# Mutating a nanobody against a Neorhizobium plasmid stabilization protein

The target is a plasmid stabilization system protein from Neorhizobium.

Target sequence: MKYSVILSLEARLDLADLFDYLSSKTGDDFARAYIRRIMDHCNGFSTFPKRGTLRNDIEPGLRLVGYRRKATIAFRVDENTVTIARILYGGKSLTGADDVEDDEF

Starting nanobody sequence: EVQLVESGGGLVQPGGSLTLSCAASGFTFSDFLMAWYRQAPGKKRELVAGISRAGYTFYMDSVKGRFTISRDNAKNSVYLQMNSLRAEDTAVYYCAALRRFSPEPVEYWGQGTLVTVSS

The two are predicted to dock like this:
Amino acid sequence: MKYSVILSLEARLDLADLFDYLSSKTGDDFARAYIRRIMDHCNGFSTFPKRGTLRNDIEPGLRLVGYRRKATIAFRVDENTVTIARILYGGKSLTGADDVEDDEF
Amino acid sequence: EVQLVESGGGLVQPGGSLTLSCAASGFTFSDFLMAWYRQAPGKKRELVAGISRAGYTFYMDSVKGRFTISRDNAKNSVYLQMNSLRAEDTAVYYCAALRRFSPEPVEYWGQGTLVTVSS
Repeated sequence: MKYSVILSLEARLDLADLFDYLSSKTGDDFARAYIRRIMDHCNGFSTFPKRGTLRNDIEPGLRLVGYRRKATIAFRVDENTVTIARILYGGKSLTGADDVEDDEF
Repeated sequence: EVQLVESGGGLVQPGGSLTLSCAASGFTFSDFLMAWYRQAPGKKRELVAGISRAGYTFYMDSVKGRFTISRDNAKNSVYLQMNSLRAEDTAVYYCAALRRFSPEPVEYWGQGTLVTVSS
């Protein structure tokens, strides 16, 4: 079964903020490539999306999955749709993974 | 103490304009993504427009081209210019400060200001 993957407005705002941060550190080309990679990863949730840690304590149906130990993707799975709720970069992992100082960009 | 204080709501005719303002205090305003949410009767609260720390803006589809969000970090304020207002824009509008590091999106909410668009 294949799901439609959509980004919430909050997640789109998170990506814009992440782009600005990365661009300030690495330049625009690198930042665009990184954003493209994390977007491609999110689009992969179209198949077998019921993954990660379920956090009903935060919001009913919310799931968290780590991305390259530096980002956390918060999302929900409905009948035919995966909604990306947030894309959180930096700070402590919310999935319980160790803090990672190793940054590959 | 943290406060987000909205102003500028009111009654307006279709096609009219309003400017909403939100004055923030009690936190480092420039560290936050800011947004306007709205809630119409019987509906869930929804994000209308957002603005990143660097000033990148995003809008829900139904308001794009009519609404403009802006921020002034020197005045700790965020604004929503609403043009070409329609009846479906009737709602309570909330200023919100978004967390960068928590899946819960809103750290602080304002009290809300009512916008009524009617003939």

Every structure and binding effect described here is a computed prediction, not a measurement.

## R100L

Would the R100L variant bind better or worse than the starting design? Far worse, by prediction. In the binder's CDR3 loop, R100 only grazes target D17, R86 and L88, yet with leucine there the nanobody cannot be placed reliably. Such light contacts do not explain so large a loss.

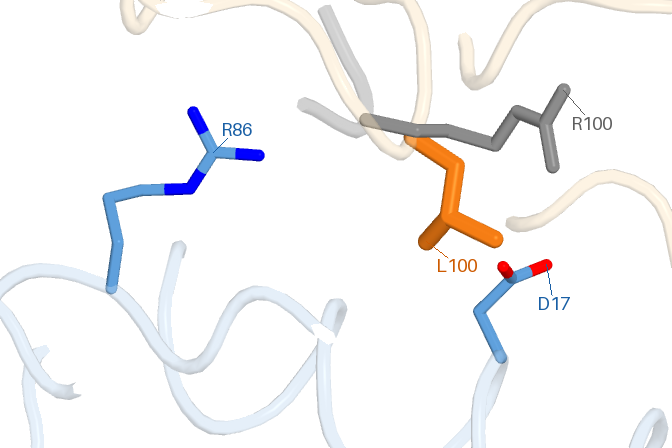
R100L laid onto the earlier design's pose, with the old side chain gray, the new one orange, and target D17 and R86 blue. These views use one predicted model apiece and draw its polar contacts as dashes; the text follows the consensus of the predictions, so the two can differ.

## R53N

Is binding impaired by R53N? No, it is predicted to be about the same. The CDR2 arginine forms a salt bridge with target D17, which asparagine hardly reaches. New packing may compensate: binder L98, R100 and F101 settle against target E10, D17 and Y21, respectively. The starting design stays.

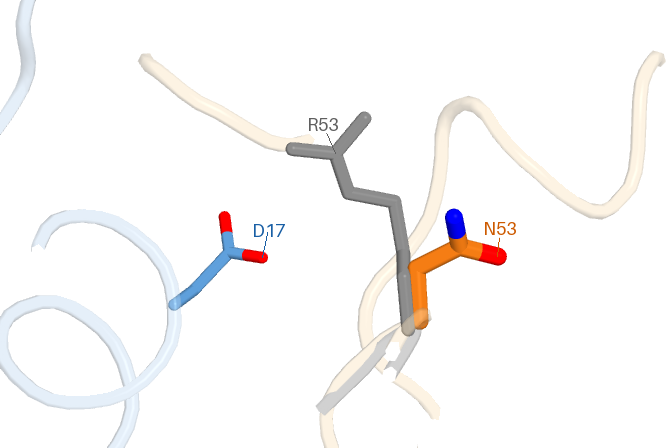
R53N beside target D17.

## P103S

What does P103S do to the strength of the complex? It greatly weakens it in the prediction. CDR3's P103 nestles among target I58, L62, L64, L88 and L94, whereas the serine variant has no dependable pose. A small polar side chain probably suits this hydrophobic patch poorly.

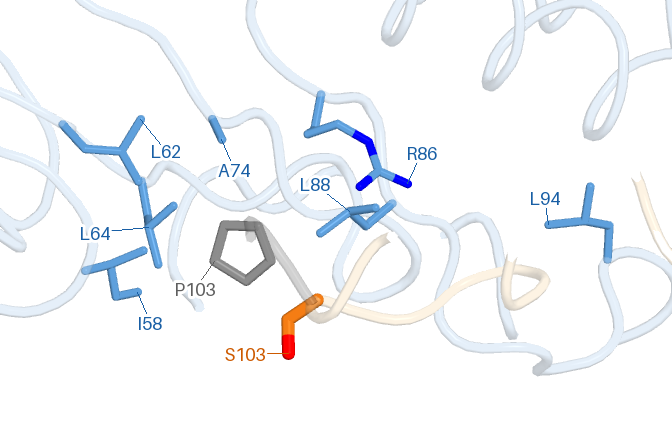
P103S with target I58, L62, L64, A74, R86, L88 and L94.

## S102W

Does S102W give the target a stronger partner? No, a weaker one is predicted. The backbone of CDR3's S102 hydrogen-bonds to target R86, and with tryptophan the binding arrangement becomes uncertain. The bulky ring may not fit where the loop approaches so closely.

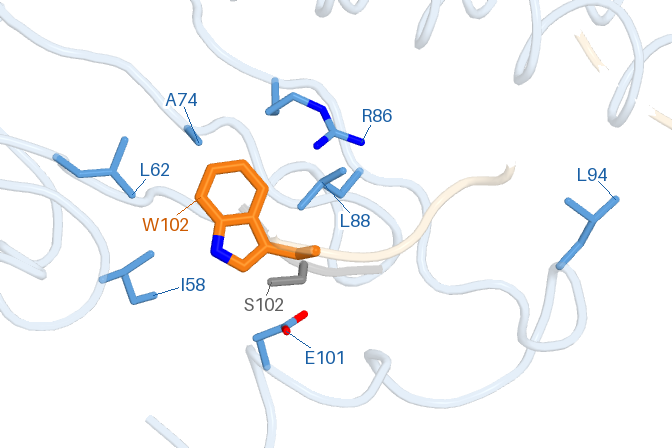
S102W with target I58, L62, A74, R86, L88, L94 and E101.

## P103G

What does P103G do to affinity? It reduces the predicted affinity. Glycine gives up proline's hydrophobic packing and merely brushes target R86, S93 and L94.

The nanobody shifts, bringing its R100 onto target Y21 and its F101 onto target L18 and Y21. Meanwhile, binder Y37 and R99 lose their hydrogen bonds to target E10 and R86, and binder A54 leaves target D20. Together with P103S, this suggests that proline anchors the pose.

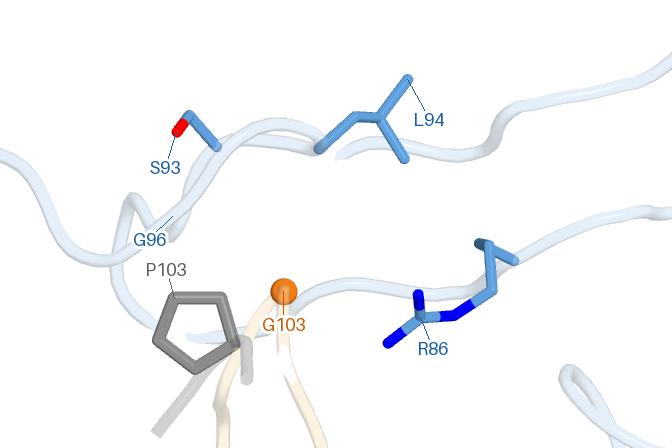
P103G, with the old binder laid onto the new pose, near target R86, S93, L94 and G96.

## Y56H

Would the Y56H variant bind better or worse than the starting design? Better, the prediction says. Histidine keeps this CDR2 position's packing against target A16 and adds a hydrogen bond to target D20. Its ring nitrogen can donate to a carboxylate, which plausibly explains the gain. This variant becomes the best design so far.

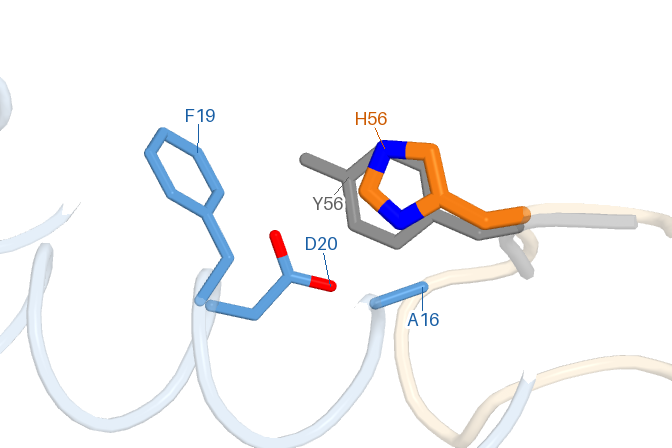
Y56H beside target A16, F19 and D20.

## R53S

Does R53S impair binding? Yes, predicted binding suffers badly. The salt bridge to target D17 becomes a hydrogen bond. Binder R100 now packs against and forms a salt bridge with that aspartate, and binder L98 meets target E10, but binder S102 loses its backbone bond to target R86. Since asparagine was tolerated earlier, the CDR3 disturbance may matter more than the missing charge.

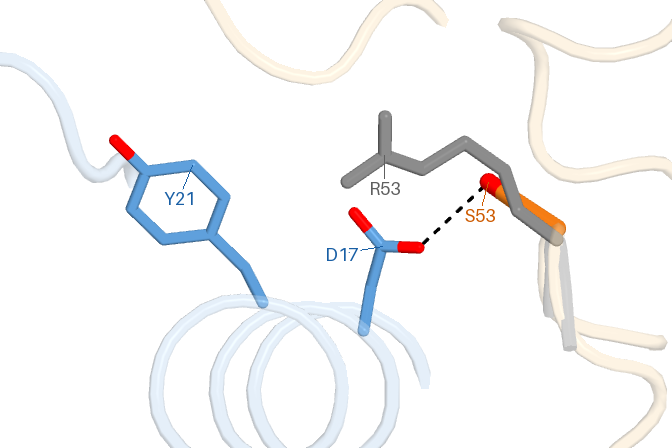
R53S beside target D17 and Y21.

## R99G

How does R99G affect the strength of the complex? It strengthens the modelled complex. This CDR3 residue hydrogen-bonds to target R86 through its backbone, so glycine keeps the bond. Binder R53 gains packing and a backbone hydrogen bond with target D17, and binder L98 packs against target E10.

Removing a large positive side chain near a target arginine may ease repulsion or let the loop settle. R99G is carried forward with Y56H.

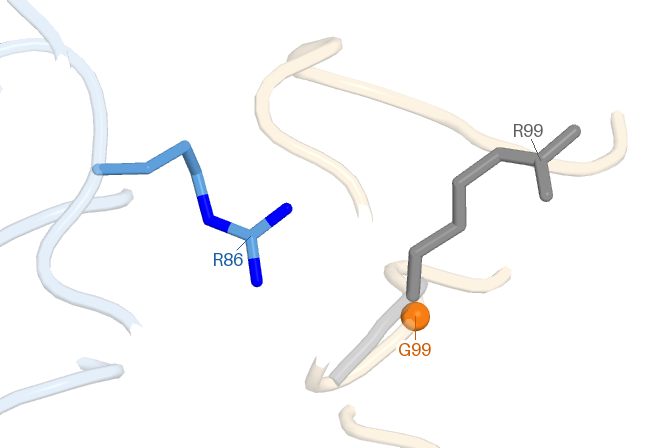
R99G beside target R86.

## L98I

Does L98I offer the target a stronger partner than the best design so far? Yes, a stronger one, as computed. In CDR3, leucine rests against target E10, while isoleucine only skims target L13 and R86. However, binder P105 now packs against target E10 and R86, so the benefit may be indirect, with the beta-branched side chain reshaping the loop. L98I is kept too.

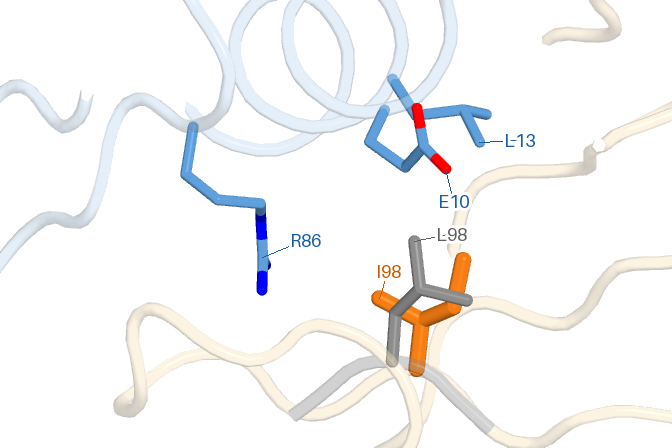
L98I with target E10, L13 and R86.

## F58Y

What happens to affinity with F58Y? It is predicted to fall. Both rings at this CDR2 position lie against target R12, L13 and A16, so the contacts leave the loss unexplained. Perhaps the added hydroxyl is costly to bury.

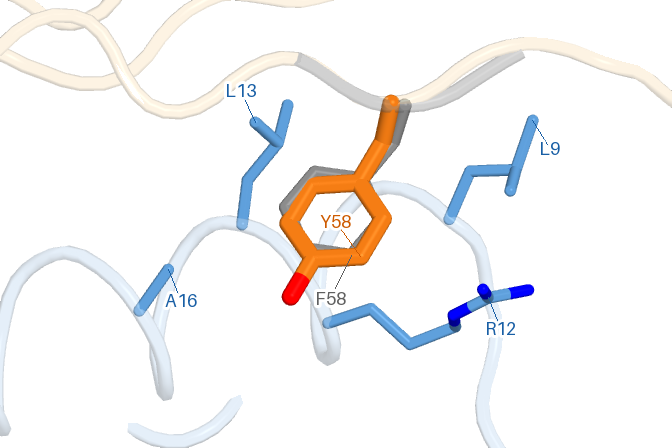
F58Y with target L9, R12, L13 and A16.

## S102W on Y56H/L98I/R99G

With CDR3 now altered, would the S102W variant bind better or worse than the best design so far? Far worse, according to the prediction. Serine's backbone bond to target R86 again gives way to an unreliable pose, supporting the inference that tryptophan is too large here.

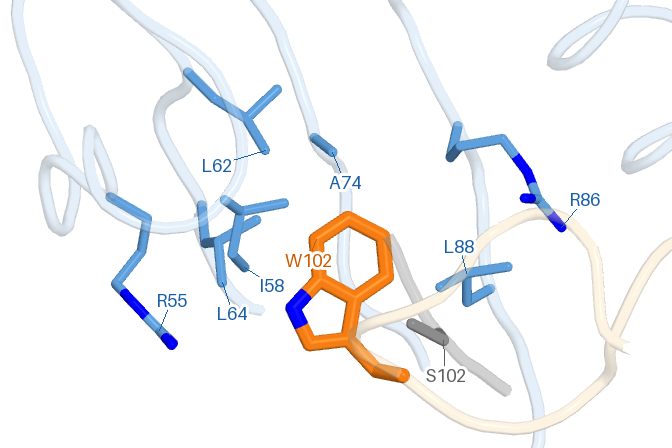
S102W with target R55, I58, L62, L64, A74, R86 and L88.

## E104V

Is binding harmed by E104V? No, computed binding is roughly preserved. CDR3's glutamate leans on target I58, whereas valine makes only glancing contact with target I58, E59 and R86. Binder P103 gains packing against target L62, possibly offsetting this. The mutation is not kept.

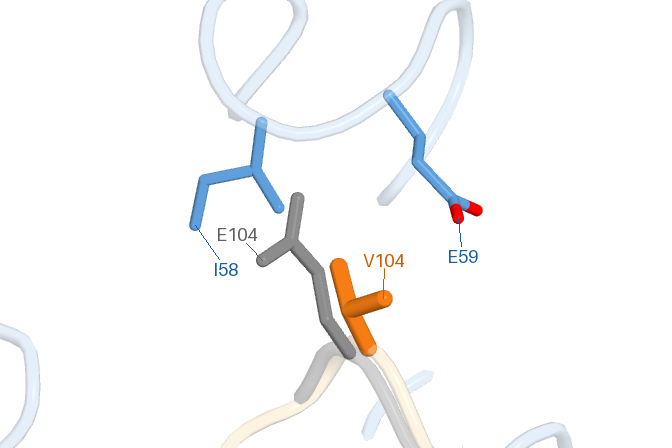
E104V beside target I58 and E59.

## I98Q

What does I98Q do to the complex? It is predicted to weaken it sharply. Like isoleucine, glutamine lightly touches target L13 and R86, and it also grazes target E10. Binder E104 gains a backbone hydrogen bond to target R86, but binder P105 loses its packing on that arginine. Binder position 98 may need a hydrophobic side chain to support the loop.

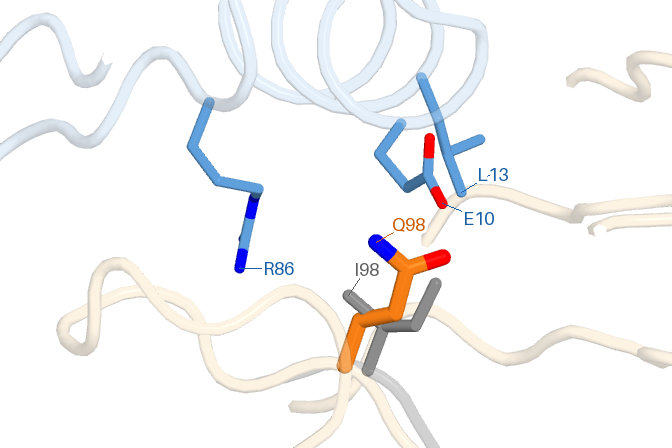
I98Q with target E10, L13 and R86.

## E104M

Does E104M make the nanobody a stronger partner? No, a roughly equivalent one is expected. Methionine retains the packing against target I58 and extends it to target E59, without evident benefit. Glutamate stays, although its charge appears dispensable.

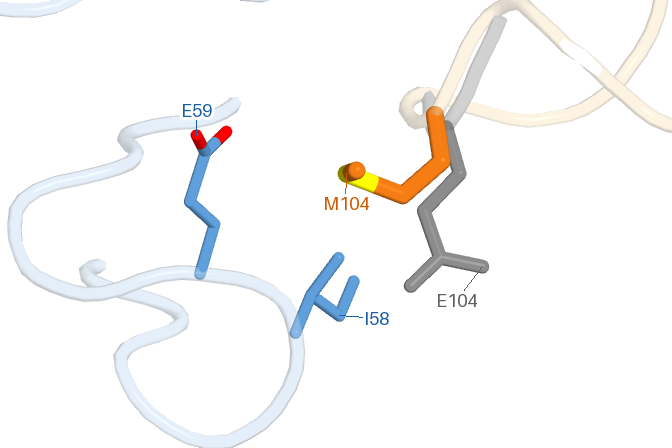
E104M beside target I58 and E59.

## R53K

What does R53K do to affinity? It lowers the computed affinity. Lysine preserves the salt bridge and packing with target D17 but loses the backbone hydrogen bond. Neighbouring binder residues S52 and A54 also lose their packing against target D17 and D20, respectively. Charge alone seems insufficient to keep CDR2 seated.

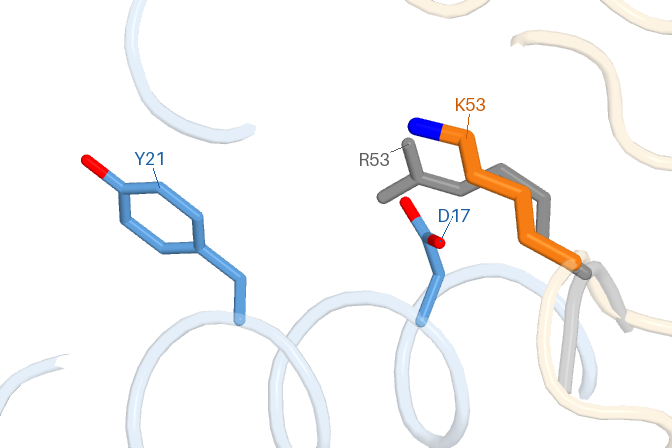
R53K beside target D17 and Y21.

## P105W

Would the P105W variant bind better or worse than the best design so far? Far worse, as modelled. Tryptophan keeps this CDR3 proline's contacts with target E10 and R86 and adds target L13, while binder E104 gains a backbone bond to target R86.

Elsewhere, binder R53 loses its packing and backbone bond with target D17, and binder P103 parts from target L64. The large ring may gain local contact by prying other parts of the interface loose.

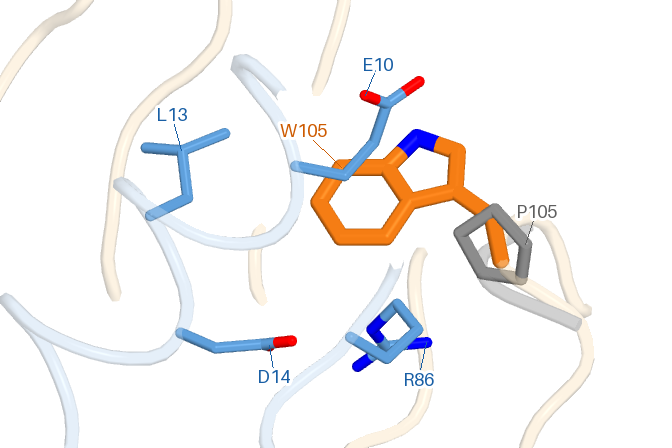
P105W with target E10, L13, D14 and R86.

## Y56H/L98I/R99G

The best design overall carries Y56H/L98I/R99G. It is predicted to bind far better than the start, and its interface is modelled with confidence.

Final sequence: EVQLVESGGGLVQPGGSLTLSCAASGFTFSDFLMAWYRQAPGKKRELVAGISRAGHTFYMDSVKGRFTISRDNAKNSVYLQMNSLRAEDTAVYYCAAIGRFSPEPVEYWGQGTLVTVSS

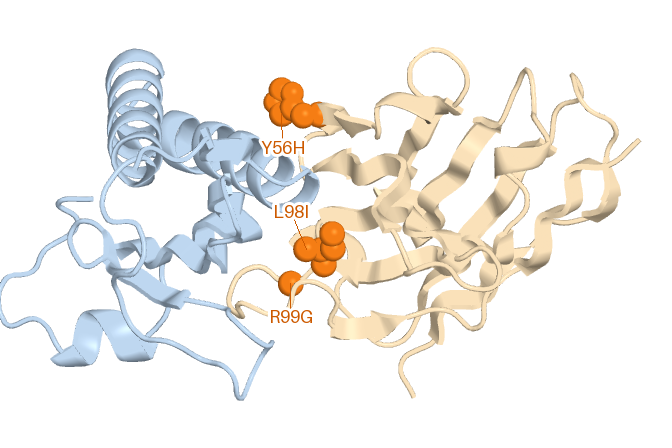
The whole final complex, with the target pale blue, the binder pale orange and the Y56H/L98I/R99G side chains as orange spheres.

So what does this target want from a binder? Along the target helix spanning L9 to D20, the predictions favor binder H56 hydrogen-bonding to target D20, a nonpolar F58 ring on target R12, L13 and A16, and R53 on target D17. Asparagine can replace that arginine in the starting design, but serine and lysine fare worse in later ones. Binder L33, Y37, L47, S52 and A54 also contact this helix, though none is varied.

In the binder's CDR3, the predictions favor small residues at 99 and 102, whose backbones bond to target R86. They also favor proline at 103 against target I58, L64 and L88, proline at 105 against target E10 and R86, isoleucine at 98 and arginine at 100. Binder position 104 accepts glutamate, valine or methionine about equally.

They disfavor tryptophan at binder positions 102 and 105, serine or glycine at 103, glutamine at 98, leucine at 100 and tyrosine at 58. Extra contact at one residue does not ensure better predicted binding, so judge each mutation by what happens across the whole interface.